Biochemist: The target is a DUF393 domain-containing protein from Rhodospirillales: MPEQADRLTVFFDGQCPLCKREISFYQRCRGGDQIAWVDVADWHAHRQVAGLTKQAALARFHVRTTDGKLYNGGQAFAQLWMALPAFRPLGLLGKISAIAWLLDKAYDRFLVLRPVIQRFFR

The starting minibinder is: QTINGVTVKIVDKYFDEDDDADYYVFEVITKKGVRYYKAARVKDDGSATAYAQVGDNYVKITVVNGELTYEASDDYYDAYNQ

Modelled complex:
Amino acid sequence: MPEQADRLTVFFDGQCPLCKREISFYQRCRGGDQIAWVDVADWHAHRQVAGLTKQAALARFHVRTTDGKLYNGGQAFAQLWMALPAFRPLGLLGKISAIAWLLDKAYDRFLVLRPVIQRFFR
Amino acid sequence: QTINGVTVKIVDKYFDEDDDADYYVFEVITKKGVRYYKAARVKDDGSATAYAQVGDNYVKITVVNGELTYEASDDYYDAYNQ
């Protein structure tokens, strides 16, 4: 487990079918080889993720930057996008406070709809 | 072979008090250098199994008696639900 990784760390739920599709897409993008991809699905009551409970990691998307800061929701996506050259413009926009706030709200709405969307993909 | 050029190794083992069980943590590195980490519970017989989808690679990871093996898996599609 890369607690103090020298690369951006992405925590995702590997049992979530929609999440797996999104993560697989980003893994294939240029820059995906510079990221540590951590599947938290089998991480029951784990305390080994620095500053992050398993429950929190399963509830929201999280990204830890190389300076040790932990982001969740839309801000976590902005950090992921910064690390992928094709998505860097979106990541830069996501660092703006108003846009970061909007990304978080959009992500919150996605979380409400996720169970319905996943049923469609089954 | 789908696992040709893919490296899997055990990078950690820890005890989870809530589950009263040991877990292995595996590092999967694809030919393109994508790094993926997954934990698997150690069963009562001392074995552990994990399934990983990393980029275009599907890998079944097995540990028996501390011996790590891994292979391409056609069964990965079903693993994300159990």

Structural biologist: Every structure and outcome here is a computed prediction, and none is a laboratory measurement.

Biochemist: What does Asp16Phe do in the binder's first strand?

Structural biologist: It is predicted to be very harmful. Asp16 only grazes the target's His44 and Ala45, yet the mutant has no reliable docked position. A bulky ring may fit poorly where a small acid sits, but such light contacts don't explain so large an effect.

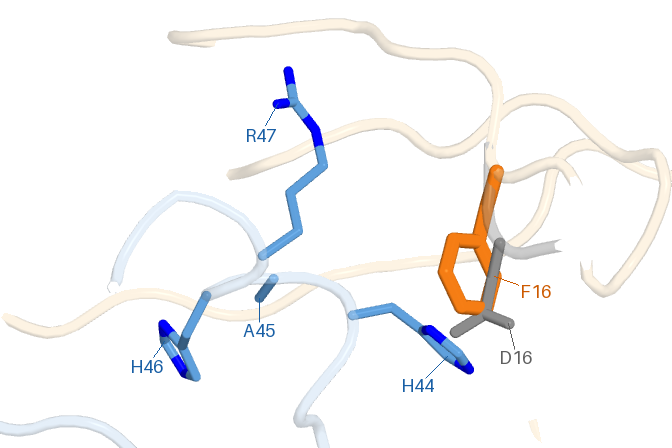
Asp16Phe beside target His44, Ala45, His46 and Arg47, with the old side chain gray, the new one orange and target residues blue. Throughout, dashed lines are the polar contacts of just the one model drawn; the text follows the consensus of the predictions, so the two can differ.

Biochemist: And Tyr37Asn, in the third strand?

Structural biologist: Predicted affinity decreases sharply. The binder's Tyr37 rests against the target's Pro2, Ala36 and Val38, while its backbone hydrogen-bonds to Trp37 and Asp39, pairing strands across the interface. With asparagine, the binder cannot be placed with confidence. A small polar side chain probably cannot cover that nonpolar patch.

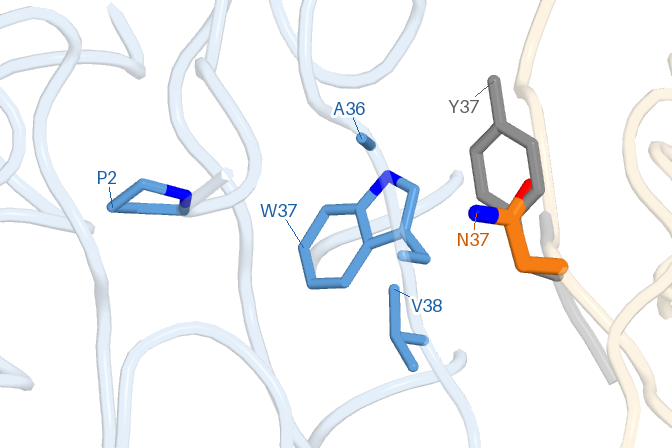
Tyr37Asn with target Pro2, Ala36, Trp37 and Val38.

Biochemist: How does Gly33Tyr fare, earlier in that strand?

Structural biologist: It is computed to be unfavorable. Tyrosine merely brushes the target's Asp33, as glycine does, and the binder's Gly55 loses its backbone hydrogen bond to target Gln27. Giving up glycine's flexibility may shift the backbone, with no new packing in return.

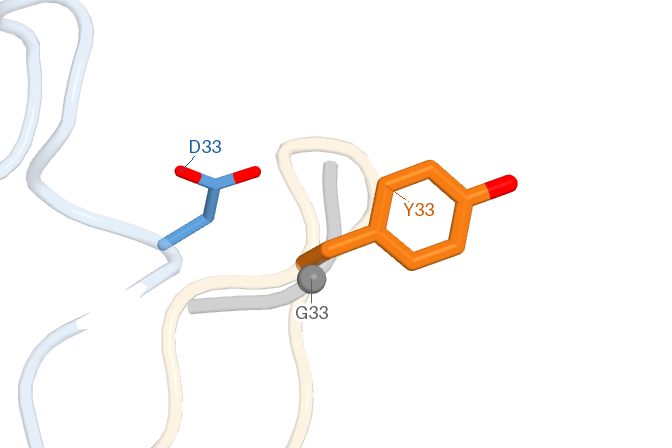
Gly33Tyr with target Asp33.

Biochemist: What about Gln53Glu, in the fourth strand?

Structural biologist: The modelled interaction gets much weaker. The binder's Gln53 hydrogen-bonds to Ser24 in a target helix, whereas the mutant has no convincing binding mode. Glutamate is similar in shape but charged and unable to donate a hydrogen bond, so this site seems to prefer a neutral amide.

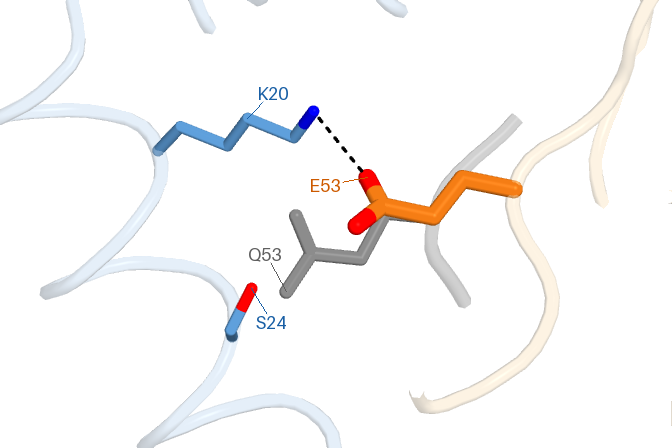
Gln53Glu with target Lys20 and Ser24.

Biochemist: What happens with Val25Ile, in the second strand?

Structural biologist: That swap is predicted to be harmful. The binder's Val25 lies against the target's Met1, and with isoleucine the placement of the binder becomes uncertain. The contacts don't reveal why one extra carbon matters.

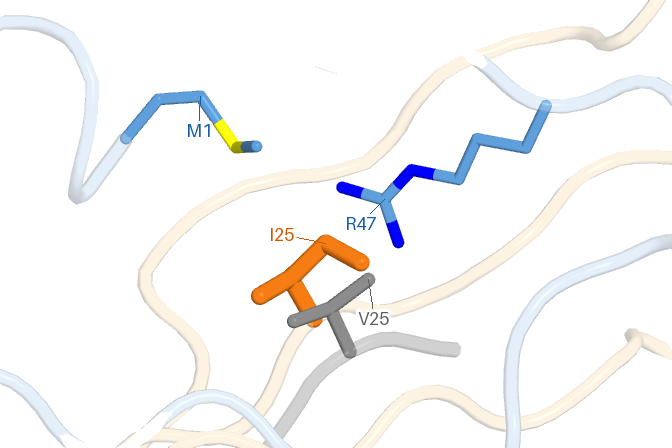
Val25Ile with target Met1 and Arg47.

Biochemist: Suppose we combine Val34Gln, Arg35Val and Tyr80Phe.

Structural biologist: Together they are computed to be strongly unfavorable. In the parent sequence, Val34 sits against the target's Gln27 and Asp33, Arg35 lies along Arg7 and pairs its backbone with Trp37, and Tyr80 in the binder's helix touches Pro17. No dependable complex emerges for the mutant, and we can't assign that to any single swap.

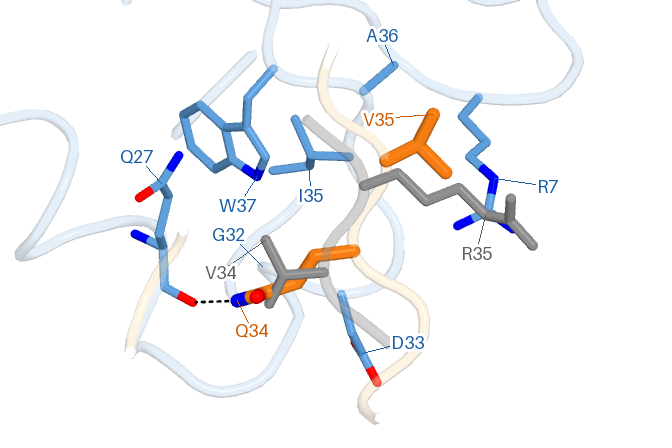
Arg35Val and Val34Gln with target Arg7, Gln27, Gly32, Asp33, Ile35, Ala36 and Trp37.

Biochemist: What is the effect of Glu17Asp, in a binder loop?

Structural biologist: It is predicted to be harmless, with no real gain, so the parent sequence stays. Neither acid keeps a lasting contact with the target, which may be why shortening it matters little. Binder Val34 slips off target Asp33, and binder Tyr76 stops packing against Lys20, at no evident cost.

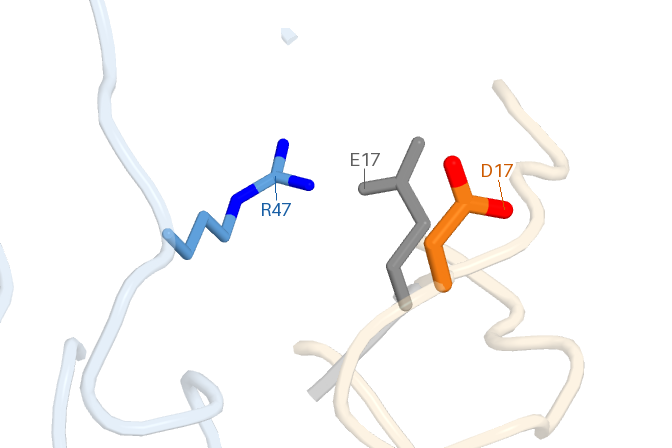
Glu17Asp with target Arg47.

Biochemist: Back at position 37, how does Tyr37Leu do?

Structural biologist: Predicted affinity decreases steeply. Tyrosine's packing on the target's Pro2, Ala36 and Val38 gives way to a complex too uncertain to interpret. Since both leucine and asparagine fall short, hydrophobicity alone seems insufficient, and the ring's size, flatness or hydroxyl may matter.

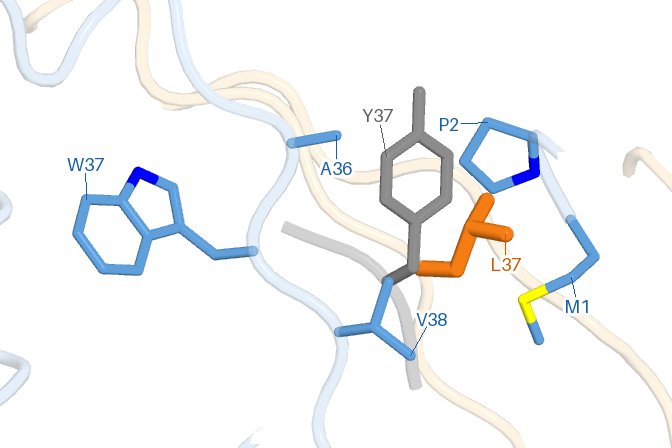
Tyr37Leu, laid onto the parent's pose, with target Met1, Pro2, Ala36, Trp37 and Val38.

Biochemist: And Arg35Asn by itself?

Structural biologist: The modelled interaction gets far weaker, and no trustworthy arrangement is found. The binder's Arg35 is close to the target's Arg7, so removing its charge might look attractive. But it also packs against Arg7 and pairs with the Trp37 backbone. Its long side chain may supply packing that neither asparagine nor the earlier valine can.

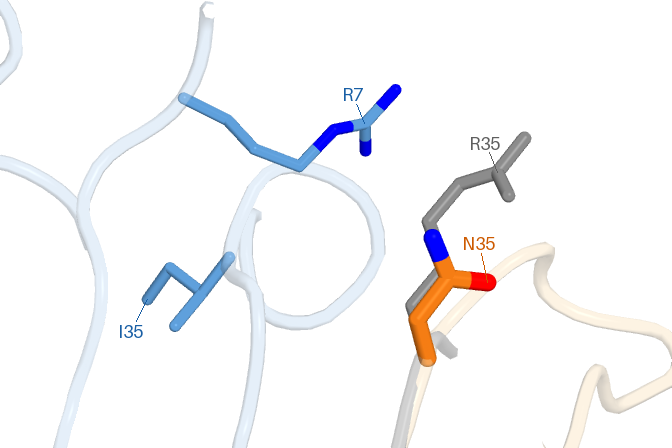
Arg35Asn, laid onto the parent's pose, with target Arg7 and Ile35.

Biochemist: What does Ala39Thr do, further along that strand?

Structural biologist: It is predicted to be helpful, and this mutant becomes the parent sequence. Alanine hardly reaches the target's Asp42, whereas threonine packs against it and hydrogen-bonds to Arg47. A small, strand-friendly residue with a hydroxyl seems to suit this polar loop.

Elsewhere, binder Val25 gains packing on target Pro2, and binder Tyr37 hydrogen-bonds to the Met1 backbone. Against that, binder Asp12 approaches the like-charged Glu3, and the Val34 and Tyr76 packing on target Asp33 and Lys20 is lost.

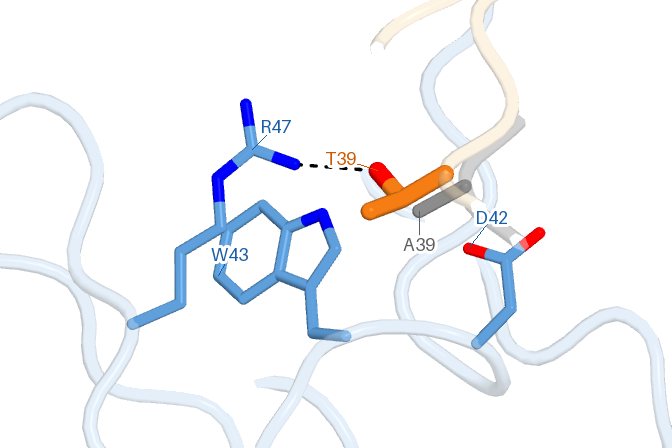
Ala39Thr with target Asp42, Trp43 and Arg47.

Biochemist: What about Ile29Thr, Gly33Lys and Thr39Ala together?

Structural biologist: That combination is computed to be highly unfavorable. Binder position 29 makes no stable target contact either way, and Lys33 only skims the target's Asp33. Going back to Ala39 gives up the Asp42 packing and the Arg47 hydrogen bond. Binder Tyr14 also loses its hydrogen bond to His44, though Tyr76 regains its packing on Lys20. The previous mutant suggests that losing threonine contributes, but the other swaps may too, so we keep Thr39.

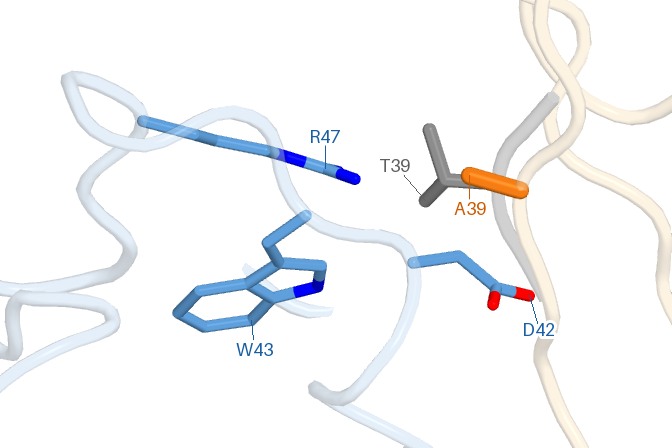
Thr39Ala with target Asp42, Trp43 and Arg47.

Biochemist: How does Tyr14Glu turn out, in the first strand?

Structural biologist: Predicted affinity decreases. The binder's Tyr14 hydrogen-bonds to the target's His44 and packs against His44 and Arg47. Glutamate trades this for a salt bridge to Arg47, while binder Val11, Val25 and Tyr37 lose contacts with the target's Met1 and Pro2. Binder Thr39 gains a hydrogen bond to the Asp42 backbone, but the new polar contacts apparently don't make up for the ring.

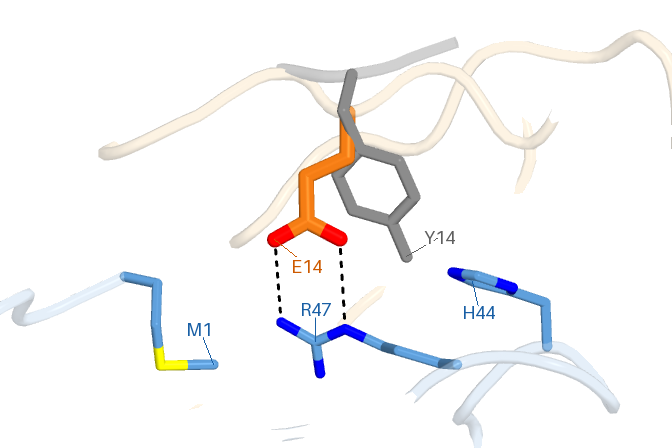
Tyr14Glu with target Met1, His44 and Arg47.

Biochemist: What comes of combining Asp18Glu, Val25Glu and Tyr36Met?

Structural biologist: The modelled interaction gets stronger, and all three enter the parent sequence. In the binder's loop, Glu18 keeps aspartate's hydrogen bond and packing with target His46. Glu25 replaces valine's packing on Pro2 with packing on Met1, a hydrogen bond to its backbone and a salt bridge to Arg47. Met36 gives up tyrosine's packing on Phe12 and only lightly touches Gln27 and Trp37.

Binder Tyr58 also gains a hydrogen bond to target Lys20, while Val11 packing and the Tyr37 hydrogen bond at Met1 disappear, as does the Asp12 approach to Glu3. Glu25 is a plausible contributor, offering polar contacts that valine and isoleucine cannot, but no mutant isolates it.

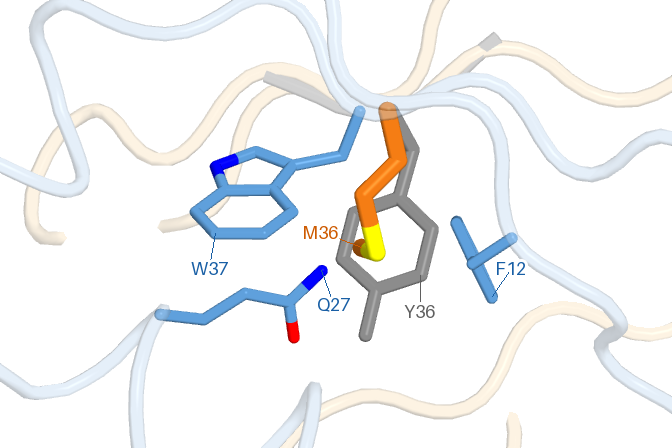
Tyr36Met with target Phe12, Gln27 and Trp37.

Biochemist: And the charge reversal Asp12Lys, in the first strand?

Structural biologist: Predicted affinity is essentially unchanged, so Asp12 stays. It has no persistent target contact in the current parent sequence. Lysine forms a salt bridge with the target's Glu3 but also comes near the positive Arg47, and binder Glu25 stops packing against Met1. These effects may cancel.

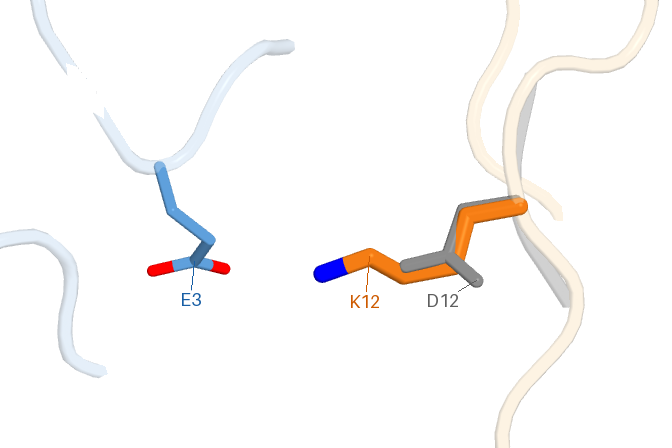
Asp12Lys with target Glu3.

Biochemist: What does Tyr80Val do in the binder's helix?

Structural biologist: It is computed to be neutral and isn't carried forward. Tyrosine rests on the target's Gln15 and Pro17, while valine just grazes Lys20. That packing appears to contribute little.

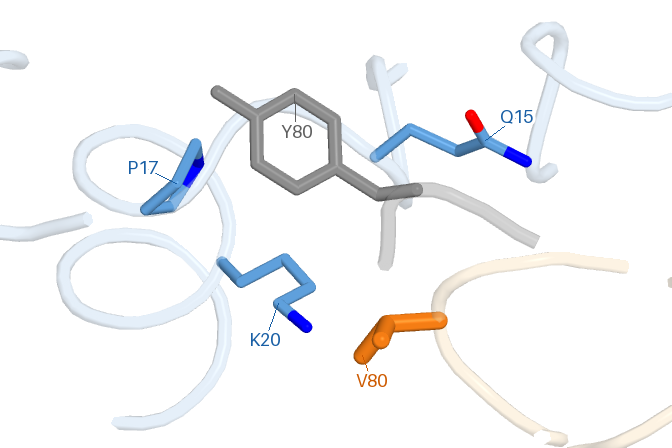
Tyr80Val with target Gln15, Pro17 and Lys20.

Biochemist: How about Thr30Asn, in the second strand?

Structural biologist: It is predicted to be helpful and joins the parent sequence. Neither residue has a sustained contact with the target. Elsewhere, binder Met36 settles against target Phe12 and Trp37, and Val34 regains Asp33, while Tyr37 leaves Pro2 and Tyr58 loses its hydrogen bond to Lys20. The effect is presumably indirect, and the contacts don't show how it arises.

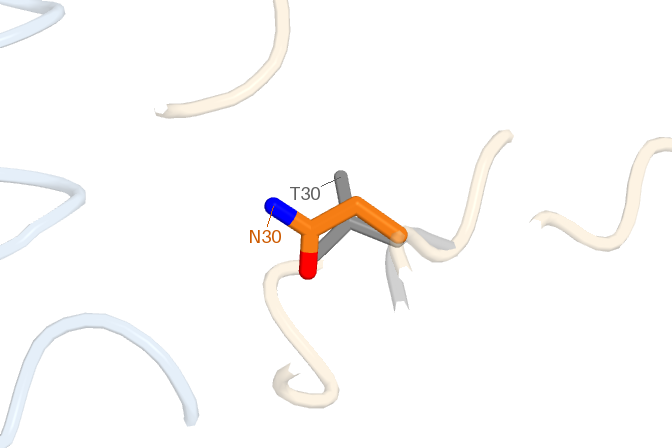
Thr30Asn, with no target residue close enough to be drawn.

Biochemist: Which design comes out best overall?

Structural biologist: The one carrying Asp18Glu, Val25Glu, Thr30Asn, Tyr36Met and Ala39Thr. Its modelled interaction is much stronger than the starting design's, and its interface is predicted with confidence: QTINGVTVKIVDKYFDEEDDADYYEFEVINKKGVRMYKTARVKDDGSATAYAQVGDNYVKITVVNGELTYEASDDYYDAYNQ

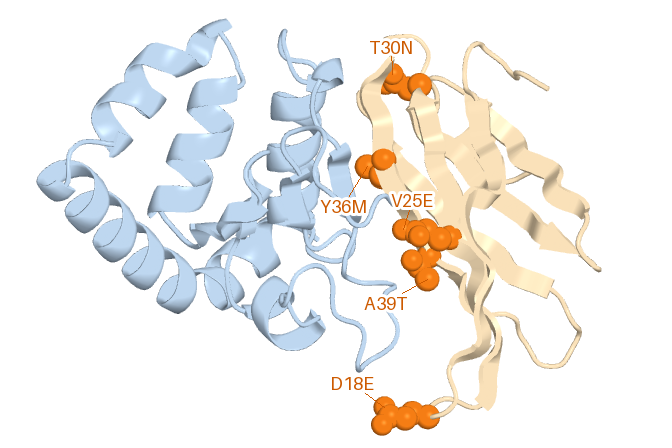
The whole final complex, with the target pale blue, the binder pale orange and side chains that differ from the start as orange spheres.

Biochemist: So what does this target want from a binder?

Structural biologist: The predictions favor a strand that pairs with the target's backbone at Trp37 and Asp39. Along that binder strand, they favor a long arginine at 35, tyrosine at 37 over the nonpolar patch, and threonine at 39 reaching target Asp42 and Arg47. Binder Met36 covers Phe12 and Trp37, and Lys38 forms salt bridges with Asp39 and Asp42, though neither is tested alone.

Facing the target's loop from His44 to Arg47, they favor binder Tyr14 and Asp16. The best design also has Tyr23 against His44, and acids at 18 and 25 meeting His46 and Arg47. At the target's helix, neutral binder Gln53 is preferred beside Ser24, supported by Gly55 backbone hydrogen bonds and a salt bridge from Asp56 to target Arg28.

Binder positions 12, 17 and 80 tolerate the swaps tried. The predictions argue against bulky rings at 16 or 33, isoleucine at 25, shorter side chains at 35 or 37, a negative charge at 53, and trading the Tyr14 ring for a salt bridge.